Researcher: The target is a TonB-dependent receptor from an unclassified Siphonobacter: MTIEGQLVTRQNQPISDATILIQSGPGAFAEVAALTDANGKFSLSGLNQPGDYQVLVTTTVQQKSFTVHVPATSQTFVL

The starting nanobody, numbered sequentially along its chain, is: QVQLQESGGGSVQAGGSLKLSCAASGRTDGIRFMGWFRQAPGQDREFVATIIYGTVALYADSVKGRFTISRDNAKNTGYLQMNSLKPEDTAVYYCAATEGLSLRDLREDGYWGQGTQVTVSS

The predicted pose of the binder on its target:
């Protein structure tokens, strides 16, 4: 199972090189981490269980958590 | 195009400490994830720790609070400080690195060192 999406500003500008981690959720996720690409896109693969995940986004200036209900459609995270 | 060389392995008694080093050479400026995996005899290789761009660290639950990963980008060298070692930490430790955008890329498509033996006796 995978959480996919795009990280953008409130002006819909992509945010690259942000770190995307699982903060909490069902199952084991210590090996799930990704960076956003040049278009702000990310893919967190390796999730083993459906359920509610807290996804932590870290940039150079802030951190923010988002709730994702897996299985999910593509996400848009706004900072 | 990236070669990794581990050092610092050896034998210690339970409760002891070791510091592993991983020197990277070649085209190292694109490395995003650097990390450590370990493999005990008869077991699958398991994730230990990773550092992302030298700033964000992630640890396996079994080593949290005891192990610290760091990276000196100027020297292209990663480190794993291992404290409060237990016999269960006995394994070959492998350094890995990737230019990819995920920890899955590190495990599946990464560059790998030759491994260094860590033995913890009770």
């Amino acid at each position: 199972m995978t959480i996919e999406g795009q990280l953008v500003t409130r002006q819909n500008q992509p945010i690259s090189d942000a770190t995307i981690l699982i903060q909490s959720g069902p199952g084991a996720f210590a090996e799930v981490a990704a960076l956003t690409d040049a278009n702000g896109k990310f893919s967190l693969s390796g999730l083993n269980q459906p359920g509610d995940y807290q996804v932590l986004v870290t940039t150079t200036v802030q951190q923010k958590s988002f709730t994702v209900h897996v299985p999910a459609t593509s996400q848009t995270f706004v900072l | 195009q990236v070669q990794l060389q581990e050092s610092g392995g050896g034998s210690v008694q339970a409760g002891g400490s070791l510091k592993l080093s991983c020197a990277a050479s070649g085209r190292t400026d694109g490395i995003r994830f650097m990390g450590w995996f370990r493999q005990a005899p008869g077991q699958d290789r398991e994730f230990v720790a990773t550092i992302i761009y030298g700033t964000v660290a992630l640890y396996a639950d079994s080593v949290k609070g005891r192990f610290t990963i760091s990276r000196d980008n100027a020297k292209n060298t990663g480190y794993l400080q291992m404290n409060s070692l237990k016999p269960e930490d006995t394994a070959v430790y492998y350094c890995a690195a990737t230019e990819g955008l995920s920890l899955r890329d590190l495990r599946e498509d990464g560059y790998w060192g030759q491994g260094t033996q860590v033995t913890v006796s009770s």

Modeller: Every structure and effect on binding described here is computed rather than measured.

Researcher: What does L106Y do in the binder's CDR3?

Modeller: It ranks far worse than the starting design, which remains the reference. Neither leucine nor tyrosine makes a lasting target contact here, but binder S102 loses its packing on target A34. The larger ring may disturb the loop indirectly.

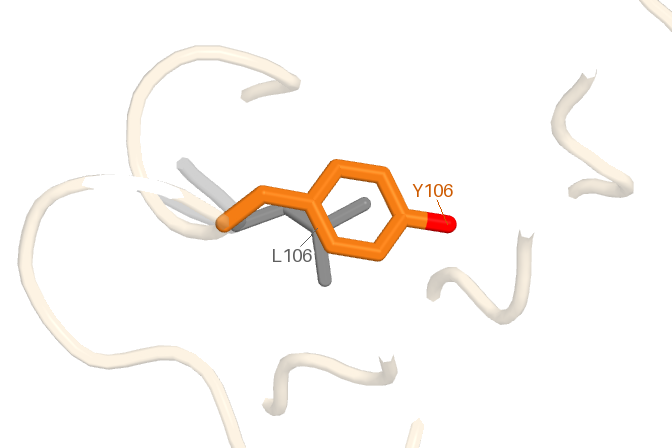
L106Y is shown with the old side chain gray and the new one orange; target residues, blue in close-ups, are too distant to appear. Here and below, any dashes link polar atoms that lie close in one sampled model; the text goes by what most predictions agree on, which may be fewer bonds.

Researcher: And L101P, in the same loop?

Modeller: Predicted affinity is lower. Proline keeps the backbone hydrogen bond to target L35 but gives up leucine's packing against L35 and D37. Binder V56 gains contacts with target T19 and T58, apparently without making up the loss.

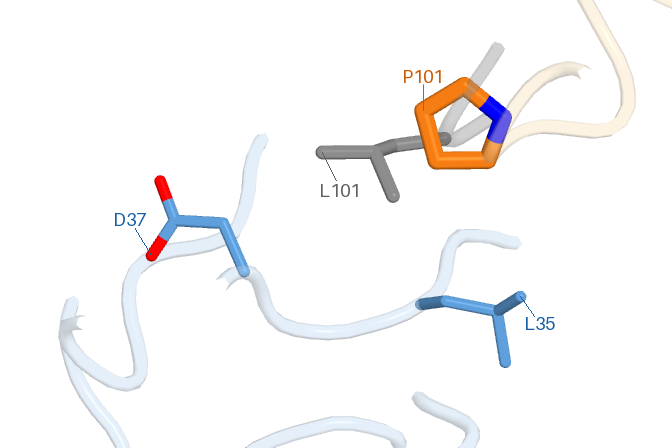
L101P is shown beside target L35 and D37.

Researcher: How does L58Y/L101I/L103F/R104N fare?

Modeller: It ranks far worse, and the binder cannot be placed reliably. In the reference, binder L101 and L103 pair their backbones with target L35 and A33, while L58 and R104 only graze the target. Disturbing that pairing could be the cause, but no edit can be singled out.

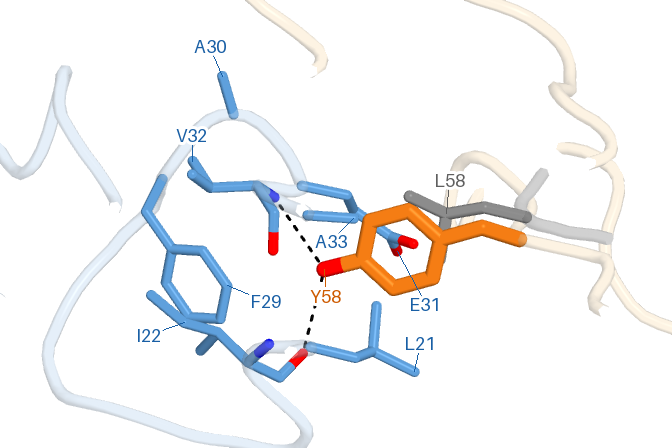
L58Y is shown with target L21, I22 and F29 through A33.

Researcher: What about L58W alone, in CDR2?

Modeller: It is a much poorer predicted binder. Leucine lightly brushes target L21, A30, V32 and A33, whereas tryptophan packs against L21. These contacts don't explain the drop.

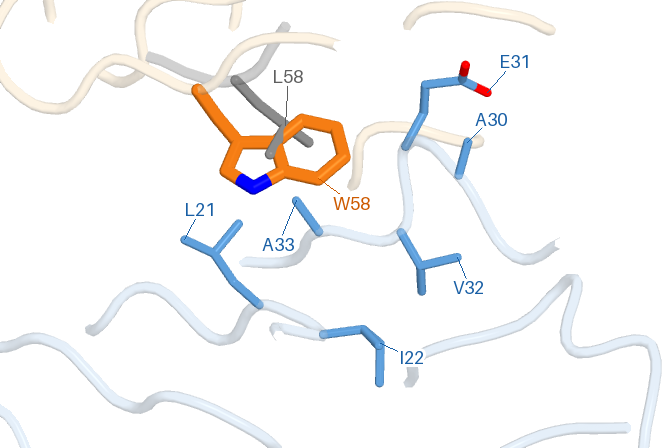
L58W is shown with target L21, I22 and A30 through A33.

Researcher: What happens with T98D in CDR3?

Modeller: It ranks worse. Neither residue steadily touches the target, and binder V56 gains packing on target T19, so the contacts leave the reason unclear.

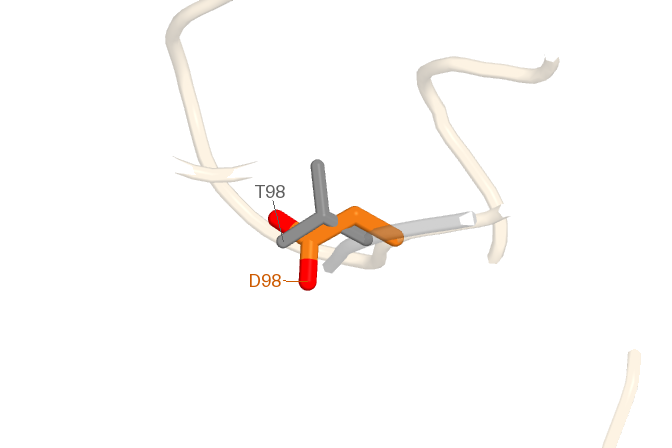
T98D is shown with no target residue near enough to draw.

Researcher: And F33V/Y53D/S102V/L103I, spanning all three CDRs?

Modeller: That is predicted to diminish binding sharply, with no dependable model of the complex. In the reference, binder F33 lies against target A33, A34 and L35, with S102 and L103 along the same stretch, and binder Y53 hydrogen-bonds to target D17. Valine might cover less than the F33 ring, and aspartate might repel D17, though this round cannot separate those effects.

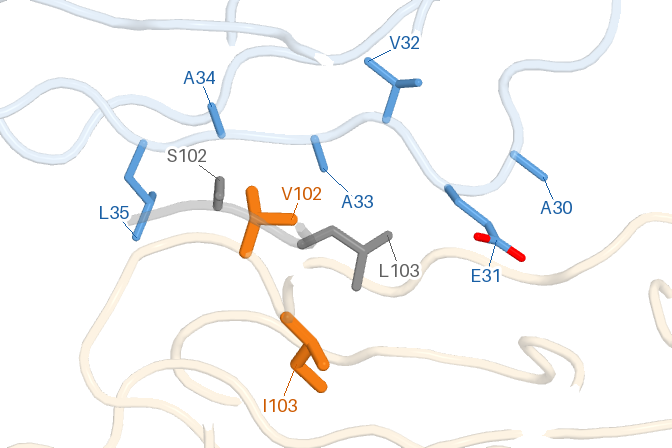
L103I and S102V are laid onto the reference pose beside target A30 through L35.

Researcher: What comes of L58H/L101F/S102G/L103F?

Modeller: It ranks far worse, and its position on the target is uncertain. Both backbone-pairing leucines become rings, while binder S102, which touches target A34 in the reference, becomes flexible glycine. Together these may unsettle the CDR3 segment.

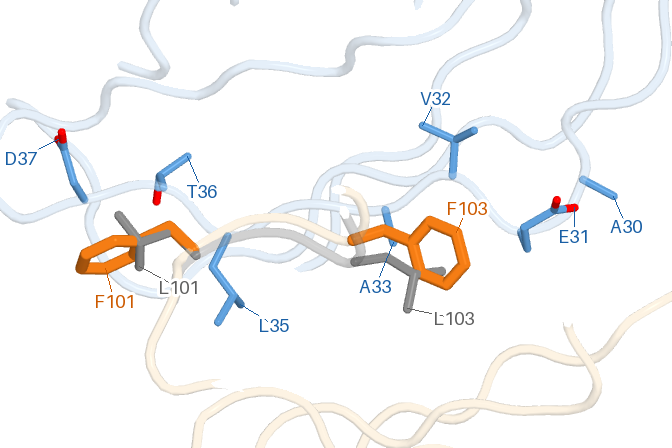
L101F and L103F are shown with target A30 through A33 and L35 through D37.

Researcher: How about R32M/V56I/S102G/R107P?

Modeller: Predicted affinity is much lower, with no trustworthy bound arrangement. In the reference, binder R32 rests on target L35, V56 skims target T19 and L21, and R107 forms a salt bridge with target E31. Proline cannot supply that charge, which is one possible contributor.

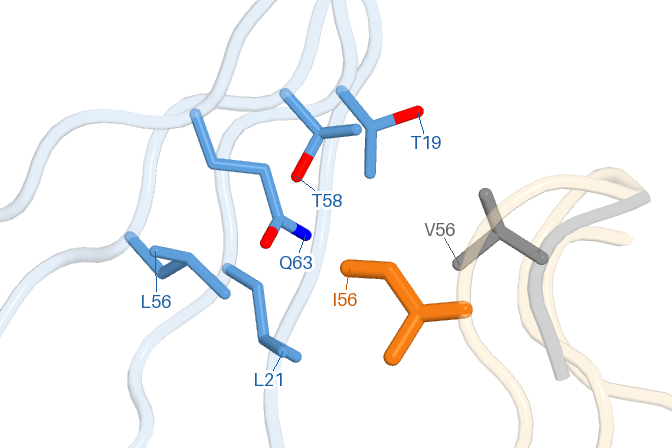
V56I is shown with target T19, L21, L56, T58 and Q63.

Researcher: What does Y53R do in CDR2?

Modeller: It ranks better and becomes the reference. Arginine keeps tyrosine's packing against target D17 and L35, and replaces the hydrogen bond to D17 with a salt bridge. A long side chain with a positive tip seems to suit this spot, where an acid sits beside a leucine.

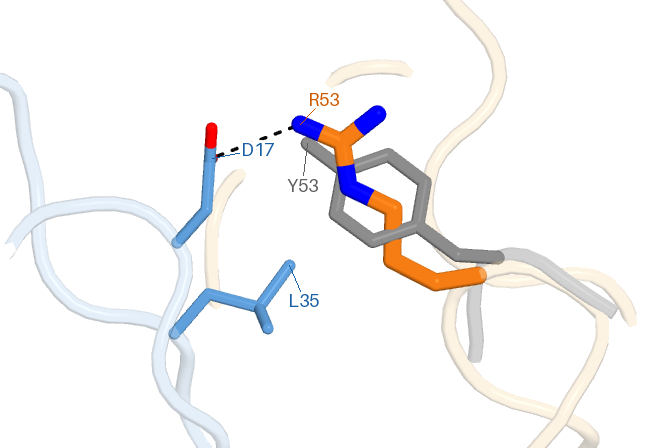
Y53R is shown with target D17 and L35.

Researcher: On that background, what about F33L/L58N/Y59T/R107W?

Modeller: It is a far poorer predicted binder, without a reliable placement. In the reference, binder L58 packs against target A30 and Y59 just reaches it. The edits put smaller polar residues there, remove the F33 ring and take away the charge facing target E31. Any of these could matter.

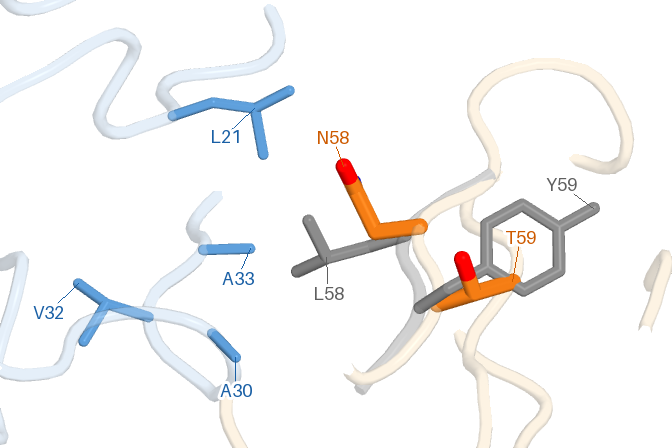
L58N and Y59T are laid onto the reference pose near target L21, A30, V32 and A33.

Researcher: And L101I/S102K/L103I/R107K, all in CDR3?

Modeller: It ranks far worse. Both backbone hydrogen bonds survive, but I103 loses leucine's packing on target E31 and A33, K102 only brushes the target, and K107 fails to hold the E31 salt bridge. Binder F33 also loses target A33. Although I101 adds packing on target L35 and binder R32 gains a salt bridge to target D17, backbone pairing seems insufficient without the surrounding side-chain fit.

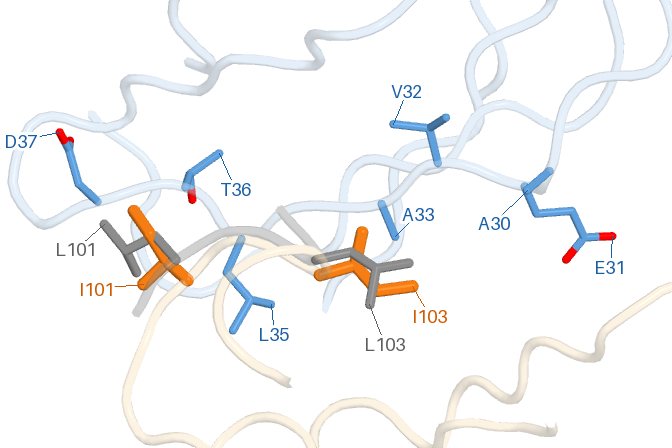
L103I and L101I are shown with target A30 through A33 and L35 through D37.

Researcher: What does L101R do by itself?

Modeller: Predicted affinity is about the same, so the reference keeps leucine. Arginine retains the backbone bond to target L35 and the packing on D37, adding a salt bridge to target D17 and a hydrogen bond to the T36 backbone. The cost of stripping water from arginine may offset those gains.

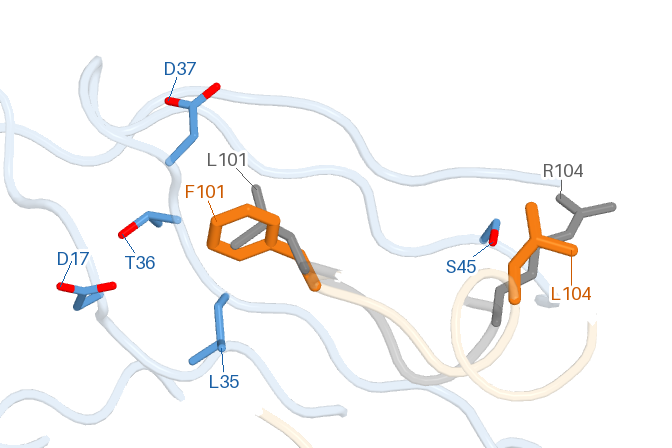
L101F and R104L are laid onto the reference pose near target D17, L35, T36, D37 and S45.

Researcher: Go back one round, to I52F/L58T/L101F/R104L on that same reference. How does it compare?

Modeller: Unlike L101R, it ranks far worse and has no reliable placement. In the reference, binder I52 packs against target L35, and R104 hydrogen-bonds to target S45. New rings at 52 and 101 might crowd L35, and a leucine side chain cannot hydrogen-bond, but the individual effects are unresolved.

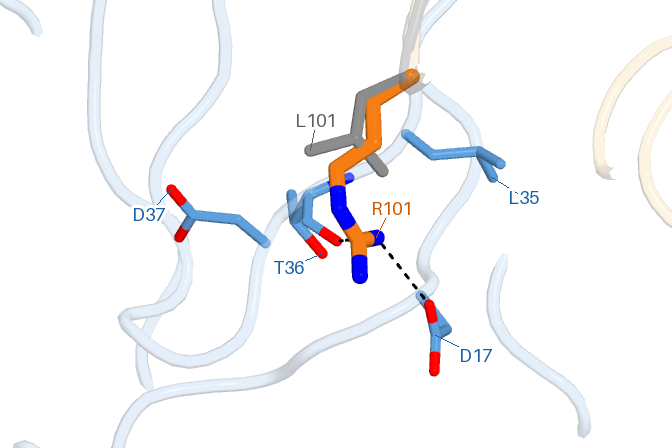
L101R is shown with target D17, L35, T36 and D37.

Researcher: What about F33W in CDR1?

Modeller: It is predicted to diminish binding greatly. Tryptophan touches target A33, A34 and L35 just as phenylalanine does, yet binder R53 loses its packing on L35 and R104 loses its bond to target S45. The larger ring may shift how the binder sits.

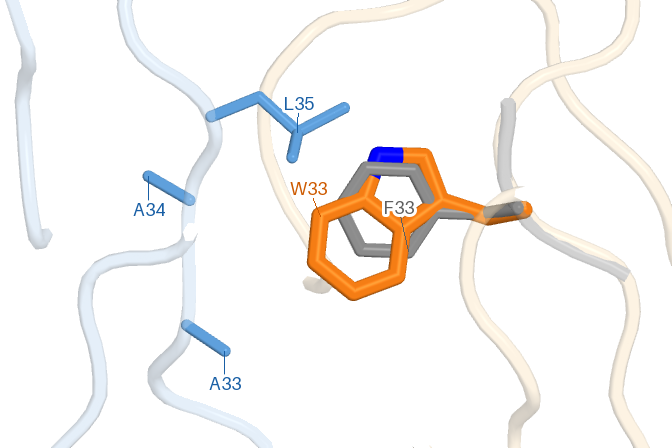
F33W is shown with target A33, A34 and L35.

Researcher: How does G100A/L101R/R104S/D105S fare in CDR3?

Modeller: It ranks better, and all four edits join the reference. R101 again bonds to target D17 and the L35 and T36 backbones, now packing along L35, T36 and D37. S104 keeps the hydrogen bond to target S45, and binder L103 gains packing on target V32. Positions 100 and 105 have no lasting target contact before or after. Since L101R alone is neutral, the other edits probably contribute, perhaps by adjusting the loop's shape.

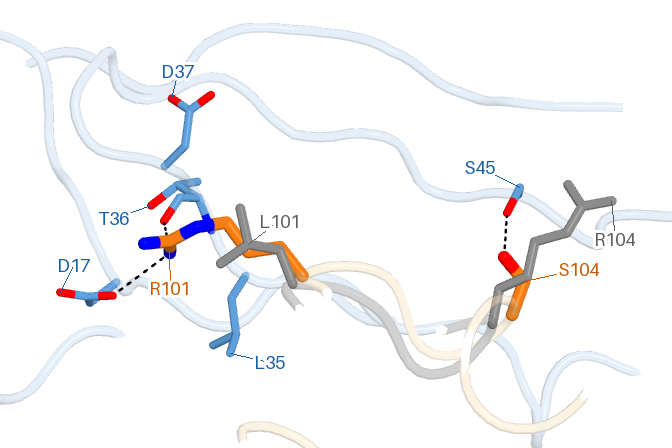
L101R and R104S are shown with target D17, L35, T36, D37 and S45.

Researcher: And R32Y/F33L/I52T/R107G?

Modeller: Predicted affinity is far lower, and no convincing complex emerges. Binder R32, F33 and I52 all touch target L35 in the reference, while R107 pairs with target E31. Altering that cluster while removing the charge probably takes away too much support.

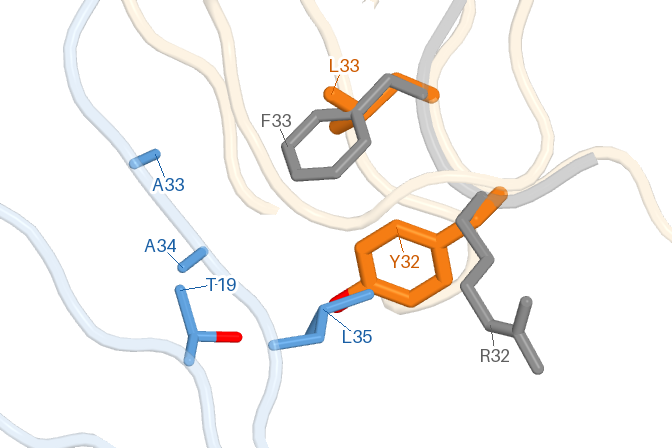
F33L and R32Y are laid onto the reference pose near target T19, A33, A34 and L35.

Researcher: Which design is best overall?

Modeller: Y53R/G100A/L101R/R104S/D105S ranks far better than the start and has a confidently predicted interface: QVQLQESGGGSVQAGGSLKLSCAASGRTDGIRFMGWFRQAPGQDREFVATIIRGTVALYADSVKGRFTISRDNAKNTGYLQMNSLKPEDTAVYYCAATEARSLSSLREDGYWGQGTQVTVSS

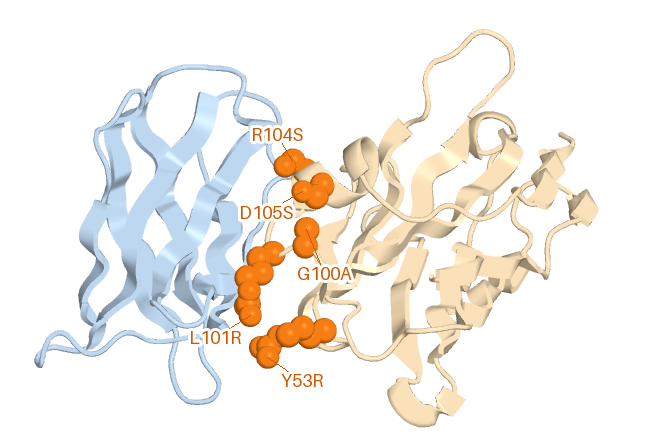
The whole final complex is shown with the target pale blue, the binder pale orange and the changed side chains as orange spheres.

Researcher: What does this target want from a binder?

Modeller: The predictions favor a CDR3 whose backbone pairs with target L35 and A33 through positions 101 and 103, with leucine at 103 covering target E31 through A33. They favor phenylalanine at binder 33, joining R32, I52 and R53 around target L35, while framework F37 and F47 rest against target E31.

Arginines suit the target's acids. Binder R107 pairs with E31, and R53 and R101 meet D17, with R101 holding that salt bridge in the final design. Serine at 104 suffices to bond with target S45, alongside the other CDR3 edits.

The predictions disfavor tryptophan at binder 33 or 58, proline at 101, aspartate at 98 and tyrosine at 106. Every combination that replaces F33, I52, L103 or R107 also ranks far worse.